# Antibody substitutions against a DUF427 domain-containing protein

Target, a DUF427 domain-containing protein from Actinomycetes: MTRAVWNGTVVAEVARTVAVEGNPYVPPDALRREYVATSRTRTWCFWKGVARYYTVRVGGASLPHGAGYHPRPSPPARRIPGHAAFGPGVVVEDHREPE

Starting antibody Fv, numbered sequentially along each chain: VH: EVQLVQSGAEVKKPGSSVKVSCKASGGIFSYLLLSWVRQAPGQGLEWMGGILVYNGTTNYAQKFQGRVTITADESTSTAYMELSSLRSEDTAVYYCAREDYLYPYLDIWGQGTLVTVSS VL: NFMLTQPHSVSESPGKTVTISCTRSSGSIESTLVYWYQQRPGSAPTTVIYRNNVRPSGVPDRFSGSIDSSSNSASLTISGLKTEDEADYYCQSFDLSLRVYVFGGGTKLTVL

In silico complex, binder last:
């Protein structure tokens, strides 16, 4: 399992990420929606298209724009529609139970 | 960690071209988004354009369309910026920098290359 | 196609606090993200604030960023000023319509 962890809390978990240029993306249904809120902020990547962001919230703490996604990615990034990637502060790690 | 090391200073005559190199190390070159930014003496930063190394896709600022060509050579892990039809106003320090994959900012910069255009 | 306007220079004494503004000319400052770079003489810029108010690893906590929607501006605040903070500071945003980076004109900080 791959987990995204912020402030001690798992905010996303999935069996397999999609790697785009070596960066892990999680499908939108892997997000634990109680820990993310959408933002109206938009940016643009010249090959992935328009970017949108989530604020990551755990308890009373928040990390504005801690995750990003492309709702309608440009053709070179067509494998990641709505998939989320995580910025600094969110740790993306493989989690395996000790044997 | 990615590191960007640029070629040395150049002196050029008006009307000629310059080609500045930017060698990347410490990461996977094909994953890089690289930008070129220049800074005239005593002036601010000016974005010129960028390249997605993976497939050579470029994006140029309108001011430089037709004069700038940005390329990448996978075999040497080196990107290039060529500026043609040089004028004295093109005297500047030229930086290569890595764009963050998720946020549109430049998180790792080369040391800069001074290009002087004089007669 | 907006501009980012910064004061040309600011100065303040060691130990004090300075705020550098970055005002967007058209469209909302909230429509995208603001980044701040420090450039010491003879050196390449380095990022001191990204995503409006987040510090990269290794940047002292006396650096902070903020957004003020009512004045359509971003601010870089440096508290506990040190002589090593003397540098040029640039804000940067992204113009979605033109698909380009937009830099502010830069602010020279003098620590006297």

Every structure and outcome here comes from computed predictions of the interface, not from measurements.

## Step 1: Heavy-chain Tyr31 to Arg and Leu102 to Val

Predicted binding is reduced, so the starting design remains the template, the best design so far. In it, Tyr31 in CDR-H1 rests against target Glu21 and Gly22. Leu102 in CDR-H3 fits against target Gly68, Ala85 and Phe86, and its backbone hydrogen-bonds to target Tyr53. The shorter valine may fill that space poorly, but the variant has no reliable pose, and this step cannot separate the two substitutions.

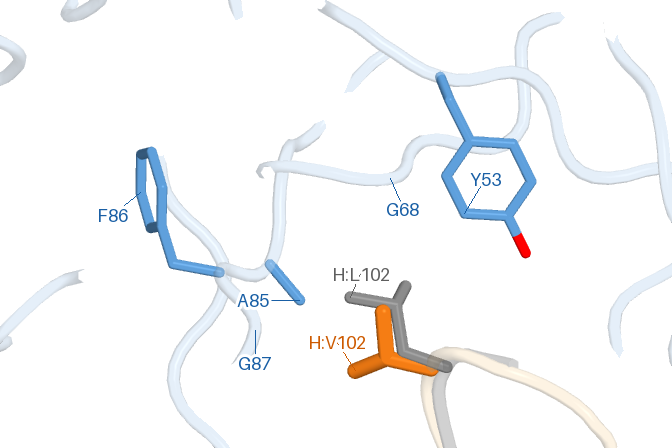
Heavy-chain Leu102 (gray) to Val (orange), with target Tyr53, Gly68, Ala85, Phe86 and Gly87 in blue. Here and below, any dashes link polar atoms that lie close in one sampled model; the text follows the consensus of the predictions, so the two can differ.

## Step 2: Heavy-chain Leu52 to Val

The predicted effect is negative, and the template keeps leucine. This CDR-H2 residue lies against target Phe46 and Trp47, two aromatic residues in a loop. Valine is also hydrophobic but branches closer to the backbone, which may fit less well. The variant cannot be placed with confidence, so its contacts are unknown.

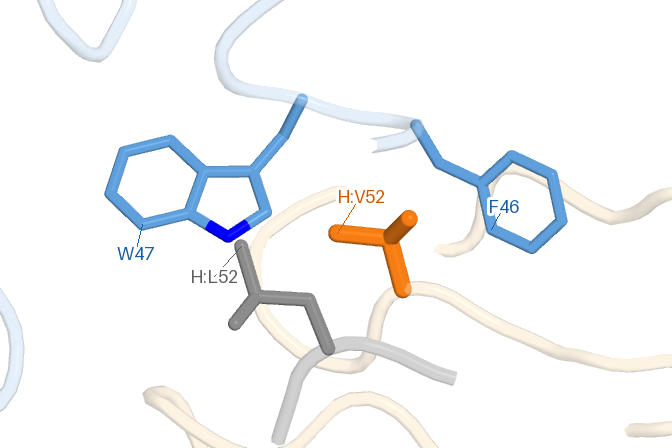
Heavy-chain Leu52 to Val, beside target Phe46 and Trp47.

## Step 3: Heavy-chain Leu52 to Met

This variant is less likely to bind, by the model, and is set aside. Methionine is flexible and often sits well against rings like those of target Phe46 and Trp47, so hydrophobicity alone seems insufficient here. No dependable pose is available to explain the loss.

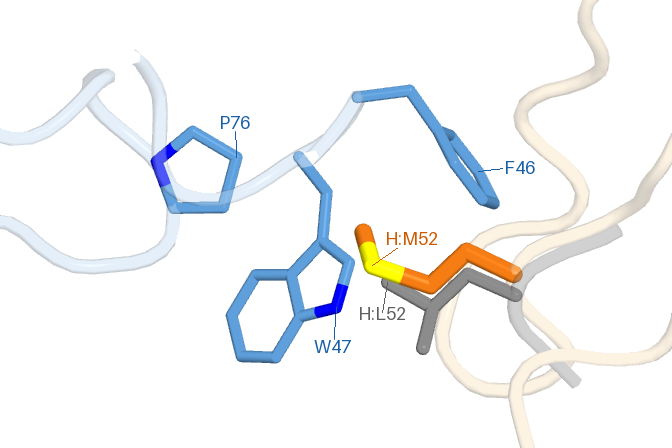
Heavy-chain Leu52 to Met, overlaid on the template's pose near target Phe46, Trp47 and Pro76.

## Step 4: Light-chain Thr32 to Tyr

Predicted affinity decreases, and threonine stays. Thr32 in CDR-L1 hydrogen-bonds to the backbone of target Arg42. Tyrosine carries its hydroxyl much farther out, on a bulky ring, and may be unable to make that bond. This is an inference, since the variant's placement is uncertain.

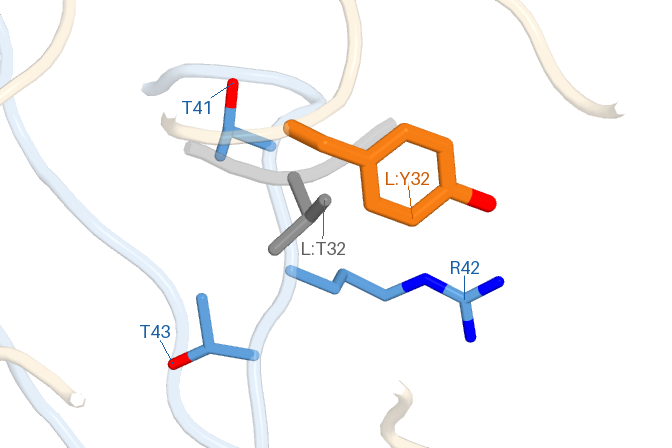
Light-chain Thr32 to Tyr, overlaid on the template's pose near target Thr41, Arg42 and Thr43.

## Step 5: Heavy-chain Leu52 to Asp and light-chain Tyr50 to His

The pair is predicted to be harmful and is dropped. In the template, Leu52 meets target Phe46 and Trp47, while the framework residue Tyr50 leans on target Pro88. Burying a charge against aromatic rings could be costly, but the model settles on no clear pose, and either substitution could be responsible.

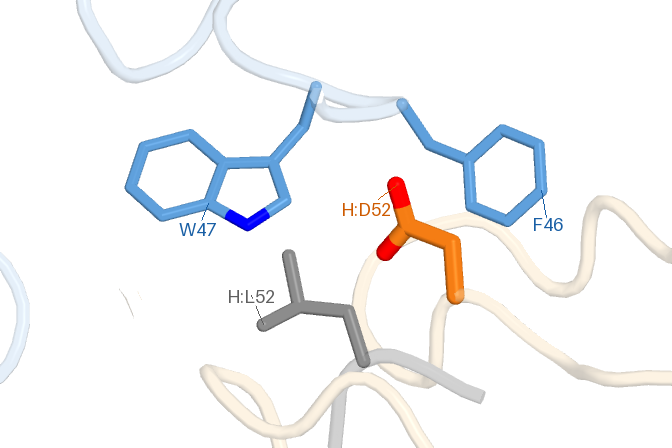
Heavy-chain Leu52 to Asp, beside target Phe46 and Trp47.

## Step 6: Heavy-chain Tyr31 to Arg and light-chain Ser31 to Asp

Predicted binding is greatly improved, and both substitutions enter the template. Heavy-chain Arg31 contacts target Glu21 and Gly22 as tyrosine does, but brings a positive charge near the glutamate, though without a salt bridge. Light-chain Asp31 in CDR-L1 keeps the backbone-to-backbone hydrogen bond with target Arg42 and adds a salt bridge to target Arg40.

Better charge matching is a plausible reason, although neither substitution is tested alone. Arg31 also appears in step 1, so its presence does not guarantee a gain.

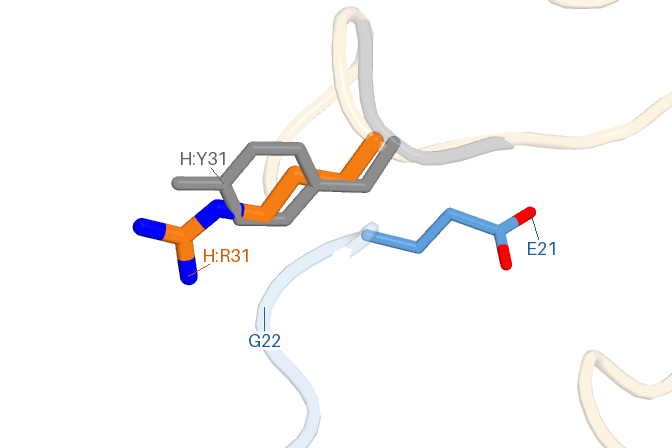
Heavy-chain Tyr31 to Arg, beside target Glu21 and Gly22.

## Step 7: Light-chain Phe94 to Asp

Predicted affinity increases sharply, and Asp94 is carried forward. Phenylalanine at this CDR-L3 position lies against target Trp44. Aspartate instead touches target Thr43 and hydrogen-bonds to the Trp44 backbone.

Other contacts shift too. Heavy-chain Trp47 now meets target Trp44 and Phe46, and heavy-chain Asn59 bonds to the Phe46 backbone, while heavy-chain Tyr101 loses contact with target Ala85. Exchanging a bulky ring for a small hydrogen-bond acceptor seems to let the target loop settle against both chains.

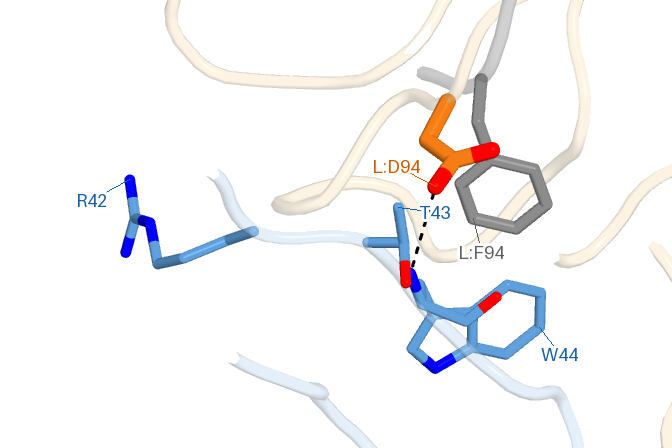
Light-chain Phe94 to Asp, with target Arg42, Thr43 and Trp44.

## Step 8: Light-chain Tyr50 to Ile

The substitution is predicted to be harmful and is not kept. Tyr50 only grazes target Pro88 in the current template, and isoleucine makes no lasting target contact. Heavy-chain Leu102 also stops packing against target Tyr53, suggesting that Tyr50 may help position CDR-H3.

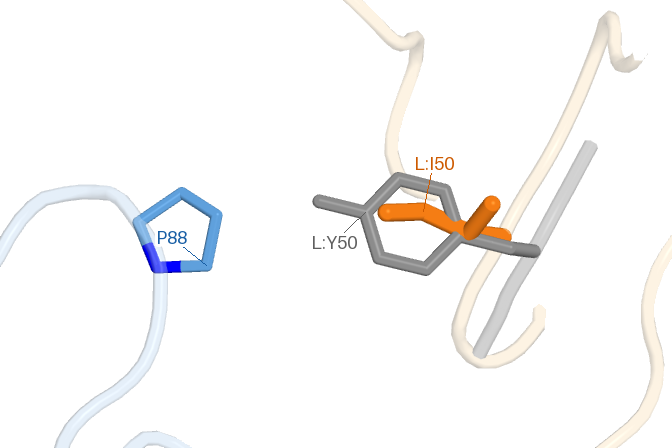
Light-chain Tyr50 to Ile, near target Pro88.

## Step 9: Heavy-chain Tyr103 to Asp and Pro104 to Asn

By the model, this variant is far less likely to bind, so the template stands. Tyr103 in CDR-H3 contacts target Tyr53, His65 and Gly87 and hydrogen-bonds to the His65 backbone. Aspartate keeps none of this. Asn104 touches target Cys45, whereas proline touches Thr43.

Nearby, heavy-chain Tyr101 changes partners and loses its bond to the target Phe86 backbone. Removing the Tyr103 ring probably matters, but losing proline's rigidity may also unsettle the loop.

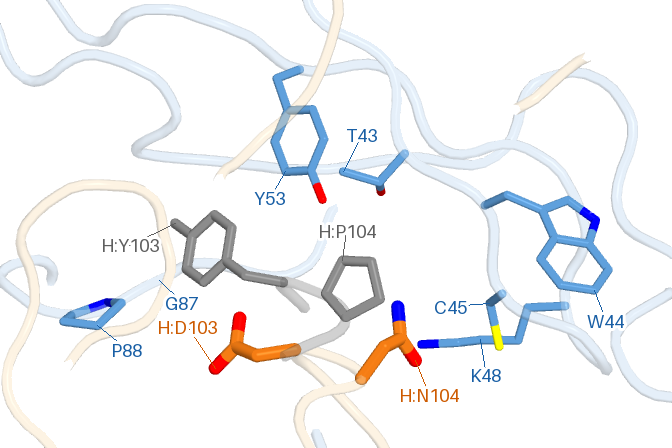
Heavy-chain Tyr103 to Asp and Pro104 to Asn, with target residues including Thr43, Cys45, Tyr53 and Gly87.

## Step 10: Light-chain Thr32 to Gln

Predicted binding is essentially unchanged, and the template retains threonine. Glutamine also hydrogen-bonds to the target Arg42 backbone, and light-chain Leu96 picks up a contact with target Val50. Read alongside step 4, this suggests that the position accepts a small or flexible polar side chain more readily than a large ring.

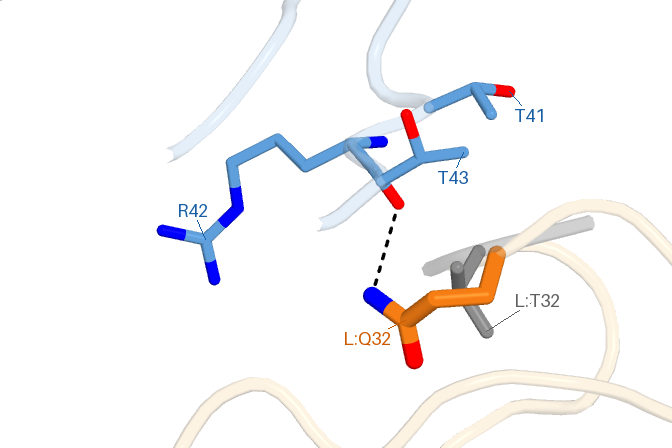
Light-chain Thr32 to Gln, beside target Thr41, Arg42 and Thr43.

## Step 11: Heavy-chain Leu102 to Asn and light-chain Tyr50 to Pro

The predicted effect is strongly negative, and neither is retained. Leu102 nestles among target Tyr53, Gly68, Ala85 and Phe86. Asparagine trades that packing, and the backbone bond to Tyr53, for hydrogen bonds to target Asn23 and the Phe86 backbone. Meanwhile, heavy-chain Tyr101 and Asn59 lose their bonds to the target backbone.

New hydrogen bonds apparently do not repay these losses. Pro50 also gives up the slight contact with target Pro88 and could distort the framework, so the blame cannot be assigned to one substitution.

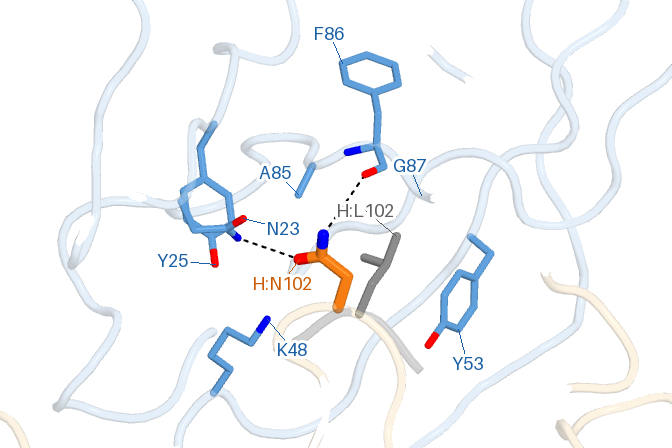
Heavy-chain Leu102 to Asn, with target residues including Asn23, Tyr53, Ala85 and Phe86.

## Step 12: Heavy-chain Leu33 to Asp and Leu52 to Ala

Together these are predicted to be helpful, and both join the template. Asp33 in CDR-H1 preserves leucine's contacts with target Phe46 and Trp47, adding a hydrogen bond to Trp47 and a salt bridge to target Lys48. These may outweigh its closeness to the like charge of target Glu21.

Ala52 still touches target Trp47, leucine's only partner by this stage, and heavy-chain Tyr54 now reaches target Val20, Glu21 and Trp47. Alanine may leave room that valine, methionine and aspartate do not. However, those were tried on an earlier template, and alanine's own contribution is not isolated.

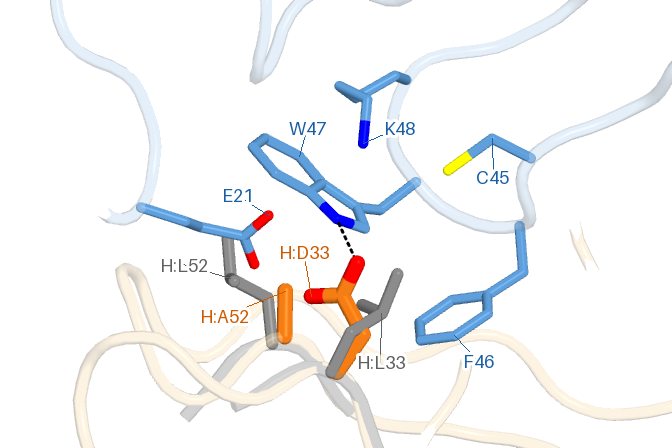
Heavy-chain Leu33 to Asp and Leu52 to Ala, with target Glu21, Cys45, Phe46, Trp47 and Lys48.

## Step 13: Heavy-chain Ala52 to Ile and light-chain Tyr101 to Leu

Predicted affinity decreases steeply, and the pair is discarded. Light-chain Tyr101 in CDR-L3 rests on target Trp44 and hydrogen-bonds to the backbones of target Trp44 and Phe46. Leucine lacks the hydroxyl and makes no stable contact.

Ile52 gains a contact with target Phe46, but heavy-chain Asp33 loses its aromatic packing and its salt bridge to target Lys48. Crowding by isoleucine, loss of the tyrosine's bonds, or both could explain the result.

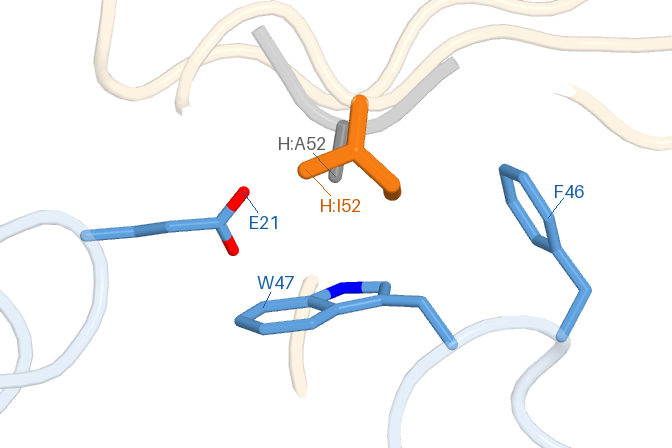
Heavy-chain Ala52 to Ile, near target Glu21, Phe46 and Trp47.

## Step 14: Heavy-chain Glu99 to Met and light-chain Tyr35 to Ser

The pair is predicted to be harmless but offers no gain, so the template stays. Methionine in CDR-H3 contacts target Phe46 as glutamate does, while serine in CDR-L1 loses a marginal contact with target Thr43. Light-chain Leu96 exchanges target Trp44 for Val50, and heavy-chain Asp33 loses its salt bridge. The contacts do not explain why that loss carries no apparent cost.

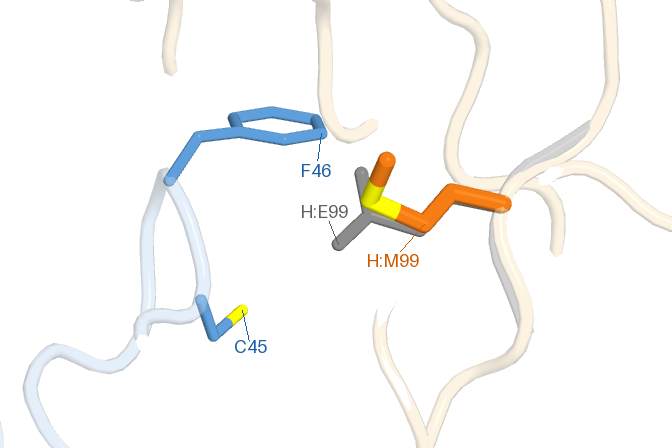
Heavy-chain Glu99 to Met, beside target Cys45 and Phe46.

## Step 15: Light-chain Leu96 to Thr

The predicted effect is neutral, and leucine remains. Threonine at this CDR-L3 position keeps the contacts with target Arg42, Thr43 and Trp44 and adds target Val50. A large hydrophobic side chain therefore seems unnecessary here.

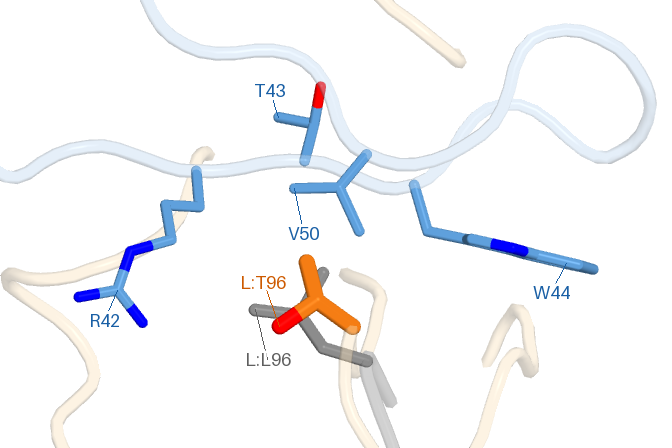
Light-chain Leu96 to Thr, with target Arg42, Thr43, Trp44 and Val50.

## The final design

The best design overall is the template from step 12, which is far more likely to bind than the start, by the model. It carries heavy-chain Tyr31 to Arg, Leu33 to Asp and Leu52 to Ala, with light-chain Ser31 to Asp and Phe94 to Asp.

Final sequence: VH: EVQLVQSGAEVKKPGSSVKVSCKASGGIFSRLDLSWVRQAPGQGLEWMGGIAVYNGTTNYAQKFQGRVTITADESTSTAYMELSSLRSEDTAVYYCAREDYLYPYLDIWGQGTLVTVSS VL: NFMLTQPHSVSESPGKTVTISCTRSSGSIEDTLVYWYQQRPGSAPTTVIYRNNVRPSGVPDRFSGSIDSSSNSASLTISGLKTEDEADYYCQSDDLSLRVYVFGGGTKLTVL

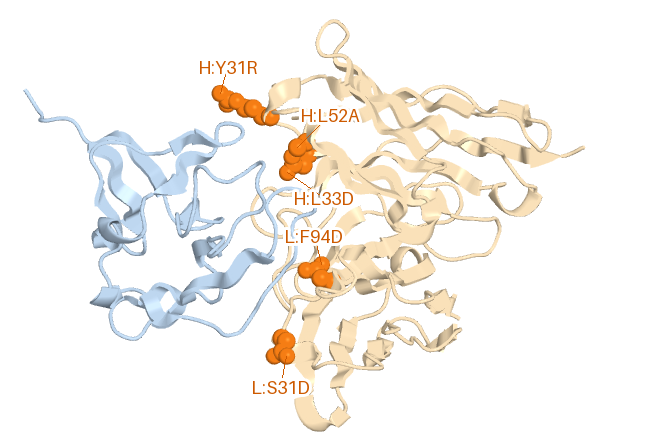
The final complex, with the target in pale blue, the antibody in pale orange and side chains that differ from the start as orange spheres.

## What this target wants from a binder

The predictions favor hydrogen bonds along the target loop from Arg42 to Lys48, combined with packing against its aromatic rings. Light-chain Thr32, Asp94 and Tyr101 and heavy-chain Asn59 bond to its backbone, while heavy-chain Trp47 meets the rings. Light-chain Asp94 has the clearest support, since its large predicted gain comes from a single substitution.

They also favor complementary charges: heavy-chain Arg31 near target Glu21, heavy-chain Asp33 near target Lys48 (together with a small heavy-chain Ala52), and light-chain Asp31 near target Arg40. This evidence comes from paired substitutions, and the Arg40 salt bridge is absent from the final model.

Against the target surface around Tyr53, His65 and Phe86, the predictions favor keeping the aromatic and hydrophobic run of heavy-chain Tyr101, Leu102, Tyr103 and Pro104. There is more freedom at heavy-chain position 99 and light-chain positions 35 and 96.

The predictions argue against short polar replacements in that CDR-H3 run, a bulky ring at light-chain position 32, and removing light-chain Tyr50 or Tyr101. Variants with Val, Met, Asp or Ile at heavy-chain position 52 also fare worse. Several of these warnings rest on paired substitutions, so they apply most firmly to the combinations tried.